# Mutating a nanobody against an SprT domain-containing protein

The starting design was a nanobody (VHH) of 112 residues, modelled against an SprT domain-containing protein. Every structure described here was computed, and every statement about binding came from a prediction rather than a measurement.

Target sequence: MTLTTQEYKKLDAAFEFFNMRLFNGELPPCLITLTRKRYAKGYFSGGMFVSRLEHKKVDEIALNPVSFTGRTDKDILGTLVHEMVHLQQHHFGKPSRGNYHNRQWANWMESLGLMPSDTGKPGGKKTGQPMTHYIIEGGSFDRACDVWLQGEDIRIGFNSLRASVSTKSNSGSKIKYSCPQCHQNCWAKPDAVLKCGICDQNMEEEQA

Starting nanobody: EVQLVESGGGLVQAGGSLRLSCVASGIDVSKYIMAWYRQPPGNERDWVATIDKYGSSYADSVKGRFTVSRDNAKNTLYLQMNSLEPEDTATYYCWDLYHQIWGQGTLVTVSS

In silico complex, binder last:
Amino acid sequence: MTLTTQEYKKLDAAFEFFNMRLFNGELPPCLITLTRKRYAKGYFSGGMFVSRLEHKKVDEIALNPVSFTGRTDKDILGTLVHEMVHLQQHHFGKPSRGNYHNRQWANWMESLGLMPSDTGKPGGKKTGQPMTHYIIEGGSFDRACDVWLQGEDIRIGFNSLRASVSTKSNSGSKIKYSCPQCHQNCWAKPDAVLKCGICDQNMEEEQA
Amino acid sequence: EVQLVESGGGLVQAGGSLRLSCVASGIDVSKYIMAWYRQPPGNERDWVATIDKYGSSYADSVKGRFTVSRDNAKNTLYLQMNSLEPEDTATYYCWDLYHQIWGQGTLVTVSS
Repeated sequence: MTLTTQEYKKLDAAFEFFNMRLFNGELPPCLITLTRKRYAKGYFSGGMFVSRLEHKKVDEIALNPVSFTGRTDKDILGTLVHEMVHLQQHHFGKPSRGNYHNRQWANWMESLGLMPSDTGKPGGKKTGQPMTHYIIEGGSFDRACDVWLQGEDIRIGFNSLRASVSTKSNSGSKIKYSCPQCHQNCWAKPDAVLKCGICDQNMEEEQA
Repeated sequence: EVQLVESGGGLVQAGGSLRLSCVASGIDVSKYIMAWYRQPPGNERDWVATIDKYGSSYADSVKGRFTVSRDNAKNTLYLQMNSLEPEDTATYYCWDLYHQIWGQGTLVTVSS
């Protein structure tokens, strides 16, 4: 079995497991993708894929593998279920524009055992954008996830390193890069990939 | 047609107990995640408790005092409320997560 098949089979199985345990098996099929982003942990994209033969719209749940570093599988699966609530809302609810997290979405999250919070901790806002959540201990998600995590060959296998080409800019800000060999300097936006033309080495970001 | 009808609310003194019922029709409560919410006067609706086929969970403010249960043969949810405090005064609603259906609510008033 290839790396791709093995990894995506686990993600697909996780989606189906949580669909059965938390959504009564009623969520429609959805593409699951690993999509690198600078900040977001994941997203839901309703109807933005189109089948090439049938011209039918298909939904996507994307998980950001850059964000997996330092997170437990339970935290990452919490992101998956967070996006599954958006999938539920897209088909069976009343979503707001621009992925705004409204009261309906928040009620579903709370009932499933994922407390909405814009800080990810108790005391945050429960509606709005940006939005994340924390796990309610002993709630429906927590208990379902503990069952899932006792399985074999279910562990999320890969982090992604940050992309070599930065898409984030701090408006008007540039940071210093230096060649580790000849010490030539340049200034560019964060996360730039730069190579010293003399030394043929990647230039390194200088810490403040 | 799906309906949830709460009952059992009323006036009770602090430290007392009350049991709320939610009779469902048009849905099978054993199949879905069901919850209790409450809305204190002048405030937003707050999550209280959830029950699914595998267990139950509670908001921190009610743990150890409230118990959610259901009788699948009677298609009924219950909320047993013990050691009631004035801060528990609210209209209590049962909720069907998937169908997004609220009951009409039942008022609980806890006097000091």

Residues are numbered sequentially along each chain, not by an antibody scheme.

The nanobody sat against a largely helical surface. In CDR1, Tyr32 met the target's Asn24 and Glu26, and Ile33 touched Leu22. In CDR2, Thr50 hydrogen-bonded to the backbone of the target's Ser111, Asp52 engaged Ser140 and Arg143, and Tyr54 lay against Arg21. In CDR3, Trp95, Leu97 and Gln100 gathered around the target's Trp108, while Tyr98 reached Glu26. Framework residues Tyr37, Glu44 and Trp47 also made contact.

Each trial mutated the best design so far, called the reference, and was compared with it.

## Trial 1: p.Tyr98Met

Engineered into the starting design, the p.Tyr98Met mutation tightened predicted binding. In CDR3, Tyr98 had rested against the target's Glu26 and hydrogen-bonded to it. Methionine gave up that bond but kept the contact, and also reached Phe23, Gln88 and Phe92. Its flexible, nonpolar side chain probably suited the two aromatic rings better. Although the binder's Tyr37 lost its hydrogen bond to Ser111, the variant became the reference.

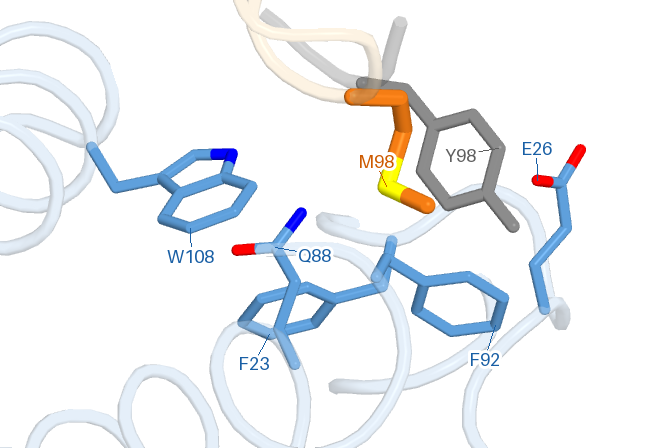
The p.Tyr98Met site, with the old side chain in gray, the new one in orange, and target residues Phe23, Glu26, Gln88, Phe92 and Trp108 in blue. Dashes in these pictures mark polar contacts in a single prediction; a bond that most other predictions lack is treated as absent in the text.

## Trial 2: p.Ile33Lys

The next change was p.Ile33Lys, and the predicted outcome was a decline in binding. Ile33, in CDR1, had touched the target's Leu22; lysine touched both Leu22 and Leu112. This put a charged group beside two hydrocarbon side chains, a likely cost. Elsewhere, the binder's Lys31 and Ser56 gained backbone hydrogen bonds to Asn24 and Arg143, but Tyr32 lost its bond to Glu26 and Asp52 its bond to Ser140. Isoleucine was retained.

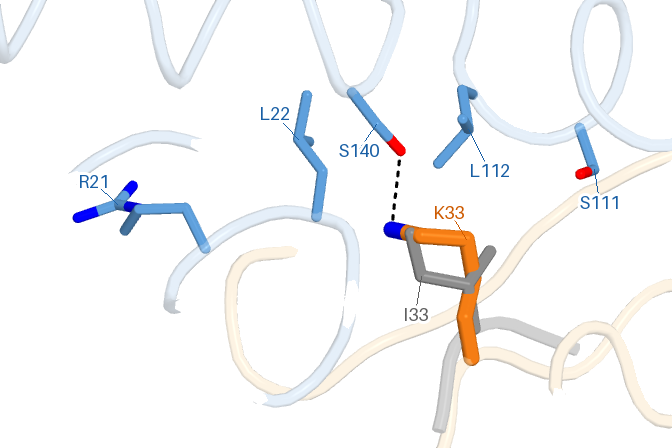
The p.Ile33Lys site, with target residues Arg21, Leu22, Ser111, Leu112 and Ser140.

## Trial 3: p.Gln100His

The p.Gln100His change hurt predicted binding severely. In CDR3, Gln100 had lain against the target's Gln104 and Trp108. Histidine kept the Trp108 contact and hydrogen-bonded to the backbone of Phe92, but no longer met Gln104. That loss may have mattered, though the contacts did not account for so large a decline. The reference stood.

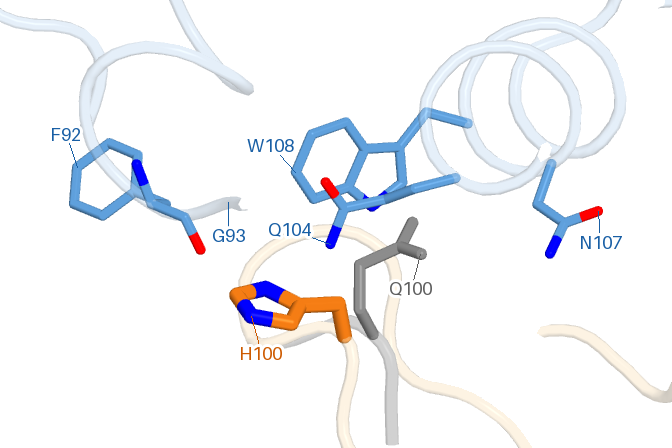
The p.Gln100His site, with target residues Phe92, Gly93, Gln104, Asn107 and Trp108.

## Trial 4: p.Asp52Tyr

The p.Asp52Tyr variant was predicted to lose much of its affinity. Asp52, in CDR2, had formed a hydrogen bond with the target's Ser140 and a salt bridge with Arg143. Tyrosine replaced a compact negative charge with a bulky neutral ring, and the binder could no longer be placed reliably. Either the lost charge or the added size could have been responsible. The mutation was discarded.

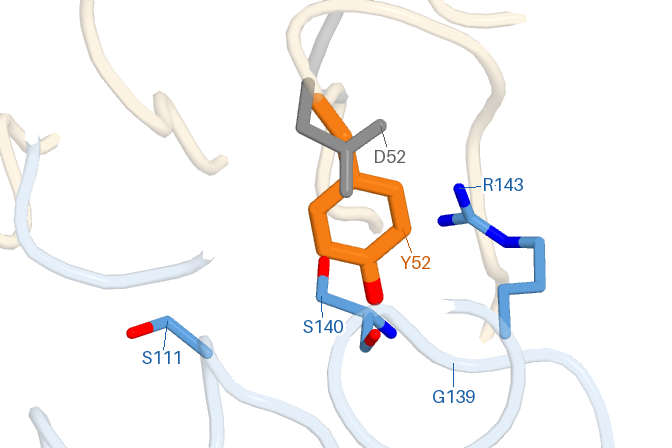
The p.Asp52Tyr variant superposed on the reference pose, with target residues Ser111, Gly139, Ser140 and Arg143.

## Trial 5: p.Ser57Thr

In the model, p.Ser57Thr left the binder holding the target less tightly. Ser57, in CDR2, had only grazed the target's loop residues Gly138 and Gly139. Threonine, larger by a methyl group, rested against Gly139 and hydrogen-bonded to Arg143 and the backbone of Gly138. These gains did not explain the result, and showed that added contacts need not improve a design. Serine stayed.

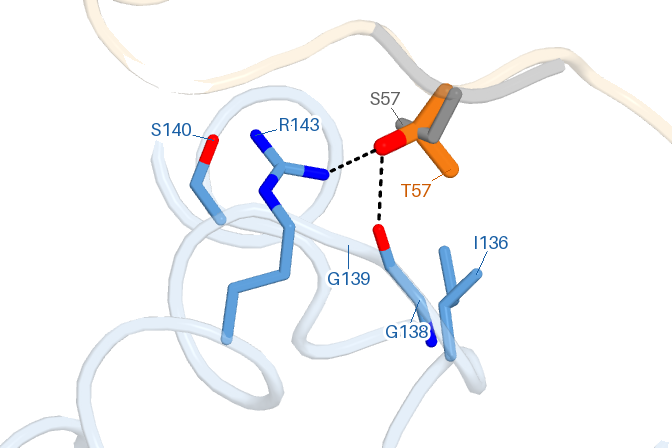
The p.Ser57Thr site, with target residues Ile136, Gly138, Gly139, Ser140 and Arg143.

## Trial 6: p.Tyr54Lys

Introduced into the reference, the p.Tyr54Lys mutation greatly loosened predicted binding. The ring of Tyr54, in CDR2, had lain against the target's Arg21, whereas lysine touched Val147 in an altered pose. An aromatic ring can pair favorably with arginine, but a lysine near Arg21 and Arg143 would face like charges. Such repulsion plausibly contributed, and the variant was set aside.

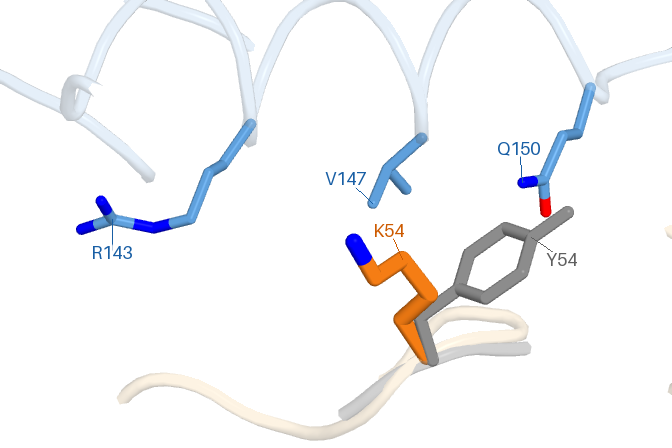
The p.Tyr54Lys site, with the old binder superposed on the new pose and target residues Arg143, Val147 and Gln150.

## Trial 7: p.Tyr54Glu/p.Trp95Gln/p.Gln100Asp

Three changes were made together, p.Tyr54Glu/p.Trp95Gln/p.Gln100Asp, and the predicted outcome was an improvement in binding. In CDR2, Glu54 only brushed the target's Arg21 and Arg143, despite its complementary charge. In CDR3, Trp95 had contacted Asn107, Trp108 and Ser111, while the smaller Gln95 just reached Trp108. Asp100 gave up glutamine's contact with Trp108 but stayed against Gln104, now with a hydrogen bond, as suits a carboxylate beside an amide.

Elsewhere in the binder, Tyr32 settled against Glu26, the Leu97 backbone bonded to Gln88, and Tyr37 exchanged its hydrogen bond to Glu110 for one to Ser111. Removing the bulky tryptophan may have let CDR3 seat differently, but no single mutation could be credited. All three entered the reference.

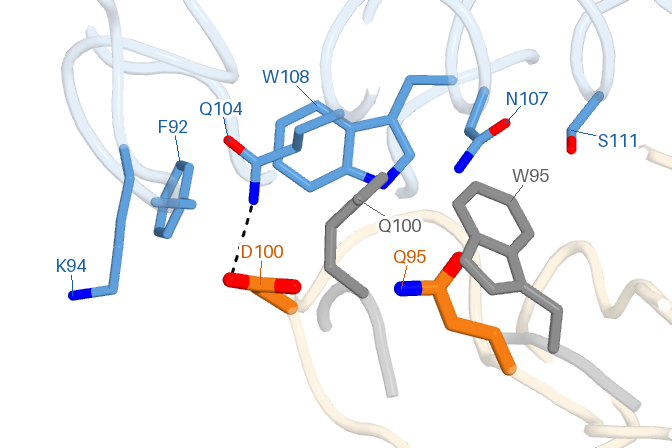
The p.Trp95Gln and p.Gln100Asp sites, with target residues Phe92, Lys94, Gln104, Asn107, Trp108 and Ser111.

## Trial 8: p.Tyr32Leu/p.Leu97Ile/p.Asp100Ser

The p.Tyr32Leu/p.Leu97Ile/p.Asp100Ser combination hurt predicted binding badly. In CDR1, Tyr32 had hydrogen-bonded to the target's Asn24 and Glu26; leucine, which has no hydroxyl, found no consistent partner. In CDR3, Leu97 had nestled against Trp108, Ser111 and Leu112, with backbone bonds to Gln88 and Trp108, and Asp100 had bonded to Gln104. The binder now adopted a different pose, with Ile97 against Met20 and Ser100 against Lys9. Three anchoring points had changed at once, so their effects could not be separated. None of the mutations was kept.

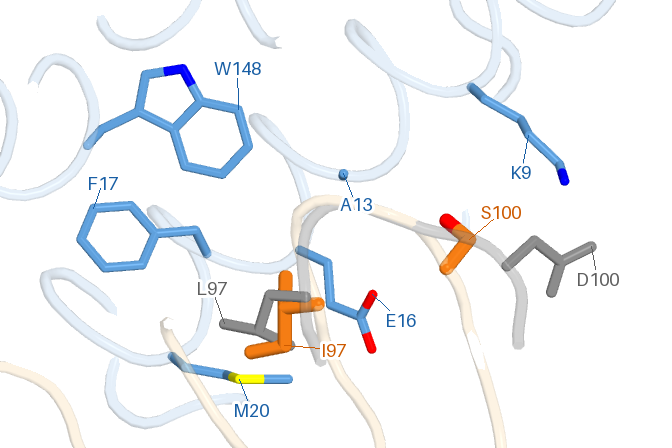
The p.Leu97Ile and p.Asp100Ser sites, with the old binder superposed on the new pose and target residues Lys9, Ala13, Glu16, Phe17, Met20 and Trp148.

## Trial 9: p.Glu54Tyr

The p.Glu54Tyr variant was predicted to gain affinity. Where glutamate had only skimmed the target's Arg21 and Arg143, the restored CDR2 tyrosine again lay against Arg21. A broad ring apparently served better than an opposite charge that formed no salt bridge. This reversion also implied that the gain in trial 7 had come from Gln95, Asp100 or both. The variant became the reference.

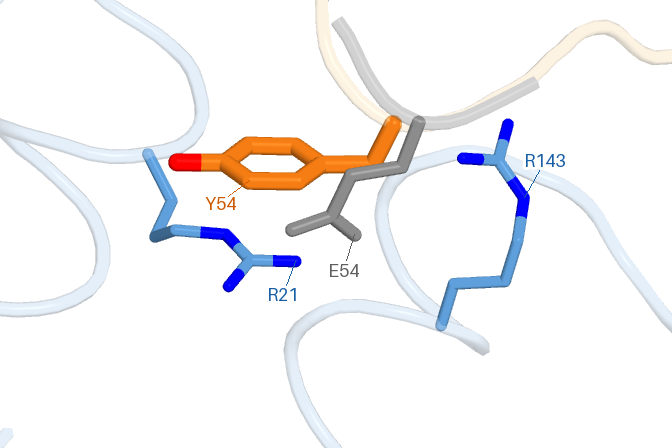
The p.Glu54Tyr site, with target residues Arg21 and Arg143.

## Trial 10: p.Asp52Tyr

Tested in the updated reference, p.Asp52Tyr left predicted binding far weaker. Aspartate's links from CDR2 to the target's Ser140 and Arg143 were removed, and again no dependable pose emerged. The intervening CDR3 mutations had not made this substitution tolerable, and Asp52 remained.

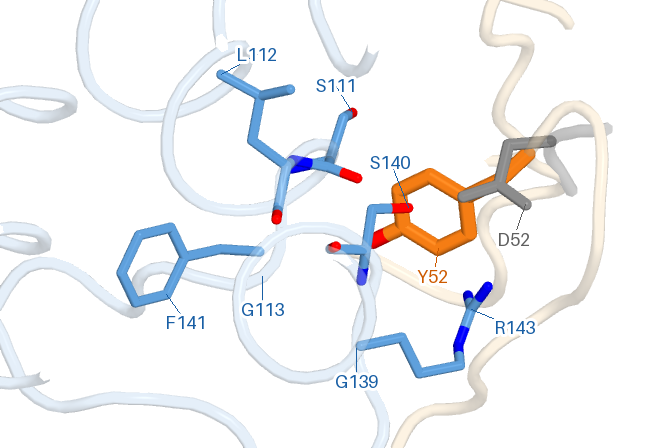
The p.Asp52Tyr variant superposed on the reference pose, with target residues Ser111, Leu112, Gly113, Gly139, Ser140, Phe141 and Arg143.

## Trial 11: p.Asp52Asn

Built into the reference, the p.Asp52Asn mutation sharply loosened predicted binding. Asparagine is nearly the size of aspartate and can still form hydrogen bonds, but it cannot make a salt bridge with the target's Arg143. Even this conservative exchange left the binder's placement uncertain. Bulk alone therefore seemed insufficient to explain the tyrosine results, and the negative charge was the likelier requirement. The reference was unchanged.

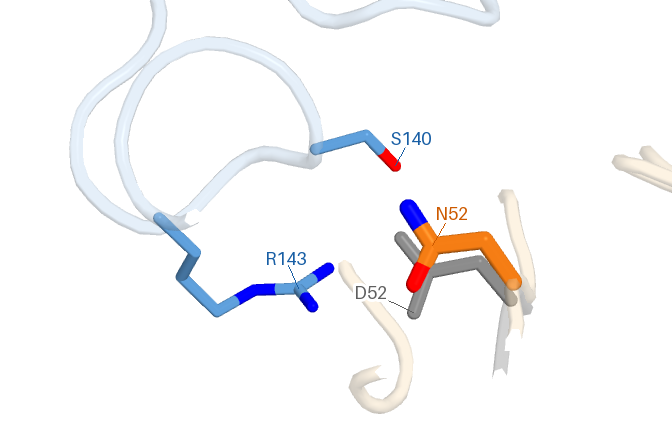
The p.Asp52Asn variant superposed on the reference pose, with target residues Ser140 and Arg143.

## Trial 12: p.Leu97Phe

The binder next received p.Leu97Phe, and the computed outcome was an improvement in binding. In CDR3, Leu97 had contacted the target's Trp108 and Leu112. Phenylalanine kept those contacts and both backbone hydrogen bonds, to Gln88 and Trp108, while also reaching Phe23 and Ser111. The larger ring probably filled this mostly hydrophobic site between helices more completely.

Its neighbors in the binder adjusted too. Gln95 gained a hydrogen bond to Ser111, Asp100 came against Trp108, and Met98 traded its packing against Gln88 for a backbone bond to that residue. The mutation was carried forward.

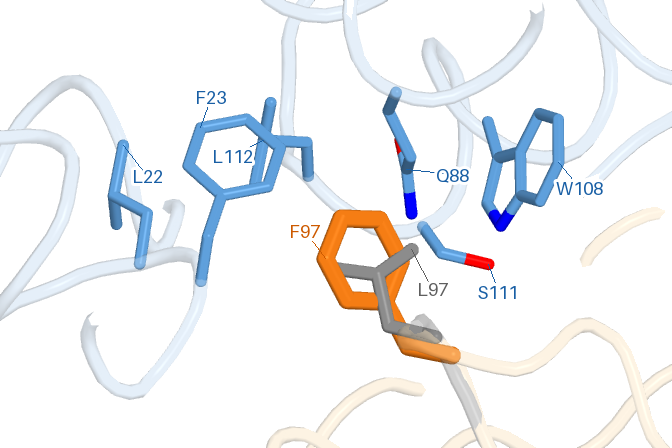
The p.Leu97Phe site, with target residues Leu22, Phe23, Gln88, Trp108, Ser111 and Leu112.

## Trial 13: p.Tyr32His

The p.Tyr32His change was unfavorable for predicted binding. Tyr32, in CDR1, had both rested against and hydrogen-bonded to the target's loop residues Asn24 and Glu26. Histidine made only a glancing contact with Asn24. Though also aromatic and polar, it was probably too short to span the pair. Tyrosine was retained.

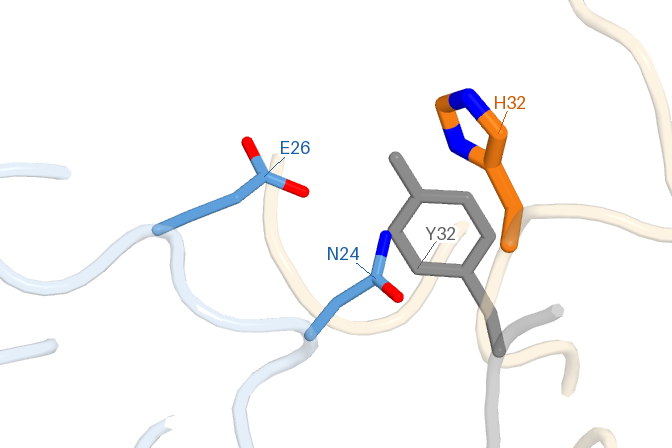
The p.Tyr32His site, with target residues Asn24 and Glu26.

## Trial 14: p.Tyr32Arg/p.Tyr54Ser/p.Gly55His

The p.Tyr32Arg/p.Tyr54Ser/p.Gly55His variant was predicted to suffer a large loss of affinity. It removed the CDR1 tyrosine that held the target's Asn24 and Glu26, and the CDR2 tyrosine that lay against Arg21. It also added a side chain at Gly55, which had sat at the edge of contact with Arg143. Arginine might in principle have paired with Glu26, but no trustworthy pose was obtained. Losing both rings was a plausible cause, although the individual effects were unresolved. The reference stood.

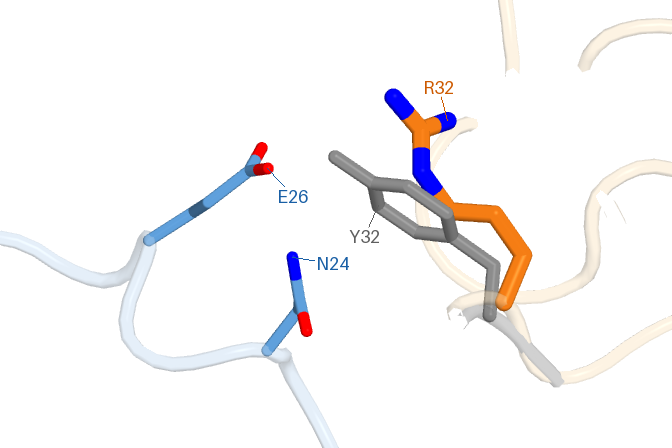
Position 32 of the variant carrying p.Tyr32Arg, superposed on the reference pose, with target residues Asn24 and Glu26.

## Trial 15: p.Asp52Tyr

With Phe97 now present, p.Asp52Tyr once more left the binder far weaker in predicted binding. Without the CDR2 carboxylate that engaged the target's Ser140 and Arg143, the model could not settle on a pose. Fuller packing in CDR3 apparently did not compensate, and the mutation was rejected.

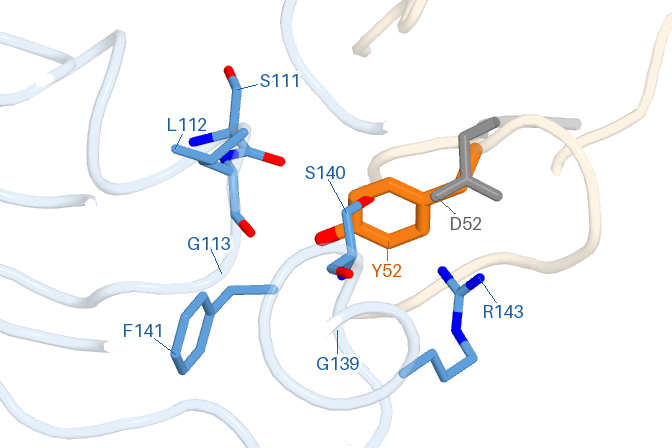
The p.Asp52Tyr variant superposed on the reference pose, with target residues Ser111, Leu112, Gly113, Gly139, Ser140, Phe141 and Arg143.

## The final design and what the target favored

The best design was that of trial 12, which differed from the start by p.Trp95Gln/p.Leu97Phe/p.Tyr98Met/p.Gln100Asp, all in CDR3. Its predicted binding was far better than that of the starting design, and its interface was modelled with confidence.

Final nanobody: EVQLVESGGGLVQAGGSLRLSCVASGIDVSKYIMAWYRQPPGNERDWVATIDKYGSSYADSVKGRFTVSRDNAKNTLYLQMNSLEPEDTATYYCQDFMHDIWGQGTLVTVSS

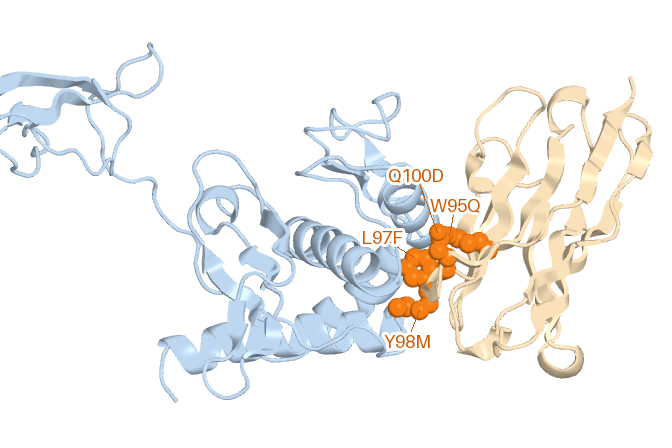
The final complex, with the target in pale blue, the binder in pale orange, and side chains that differ from the start as orange spheres.

The predictions favored a hydrophobic center in CDR3: an aromatic ring at position 97 for the target's Phe23, Trp108 and Leu112, and a flexible nonpolar chain at 98 for Phe23 and Phe92. Beside it, polar Gln95 and Asp100, favored as a pair, bonded to the target's Ser111 and Gln104.

Around that center, the predictions favored keeping the binder's aspartate at 52 for Ser140 and Arg143, tyrosine at 32 for Asn24 and Glu26, tyrosine at 54 for Arg21, and nonpolar isoleucine at 33 for Leu22. The binder's Tyr37, Trp47, Thr50, His99 and Trp102 also contributed contacts but were never varied.

The changes to avoid, according to the predictions, were neutral replacements for Asp52, lysine at 33 or 54, histidine at 32 or 100, and threonine at 57. A side chain matched to its neighbors in shape and charge appeared to matter more than additional contacts.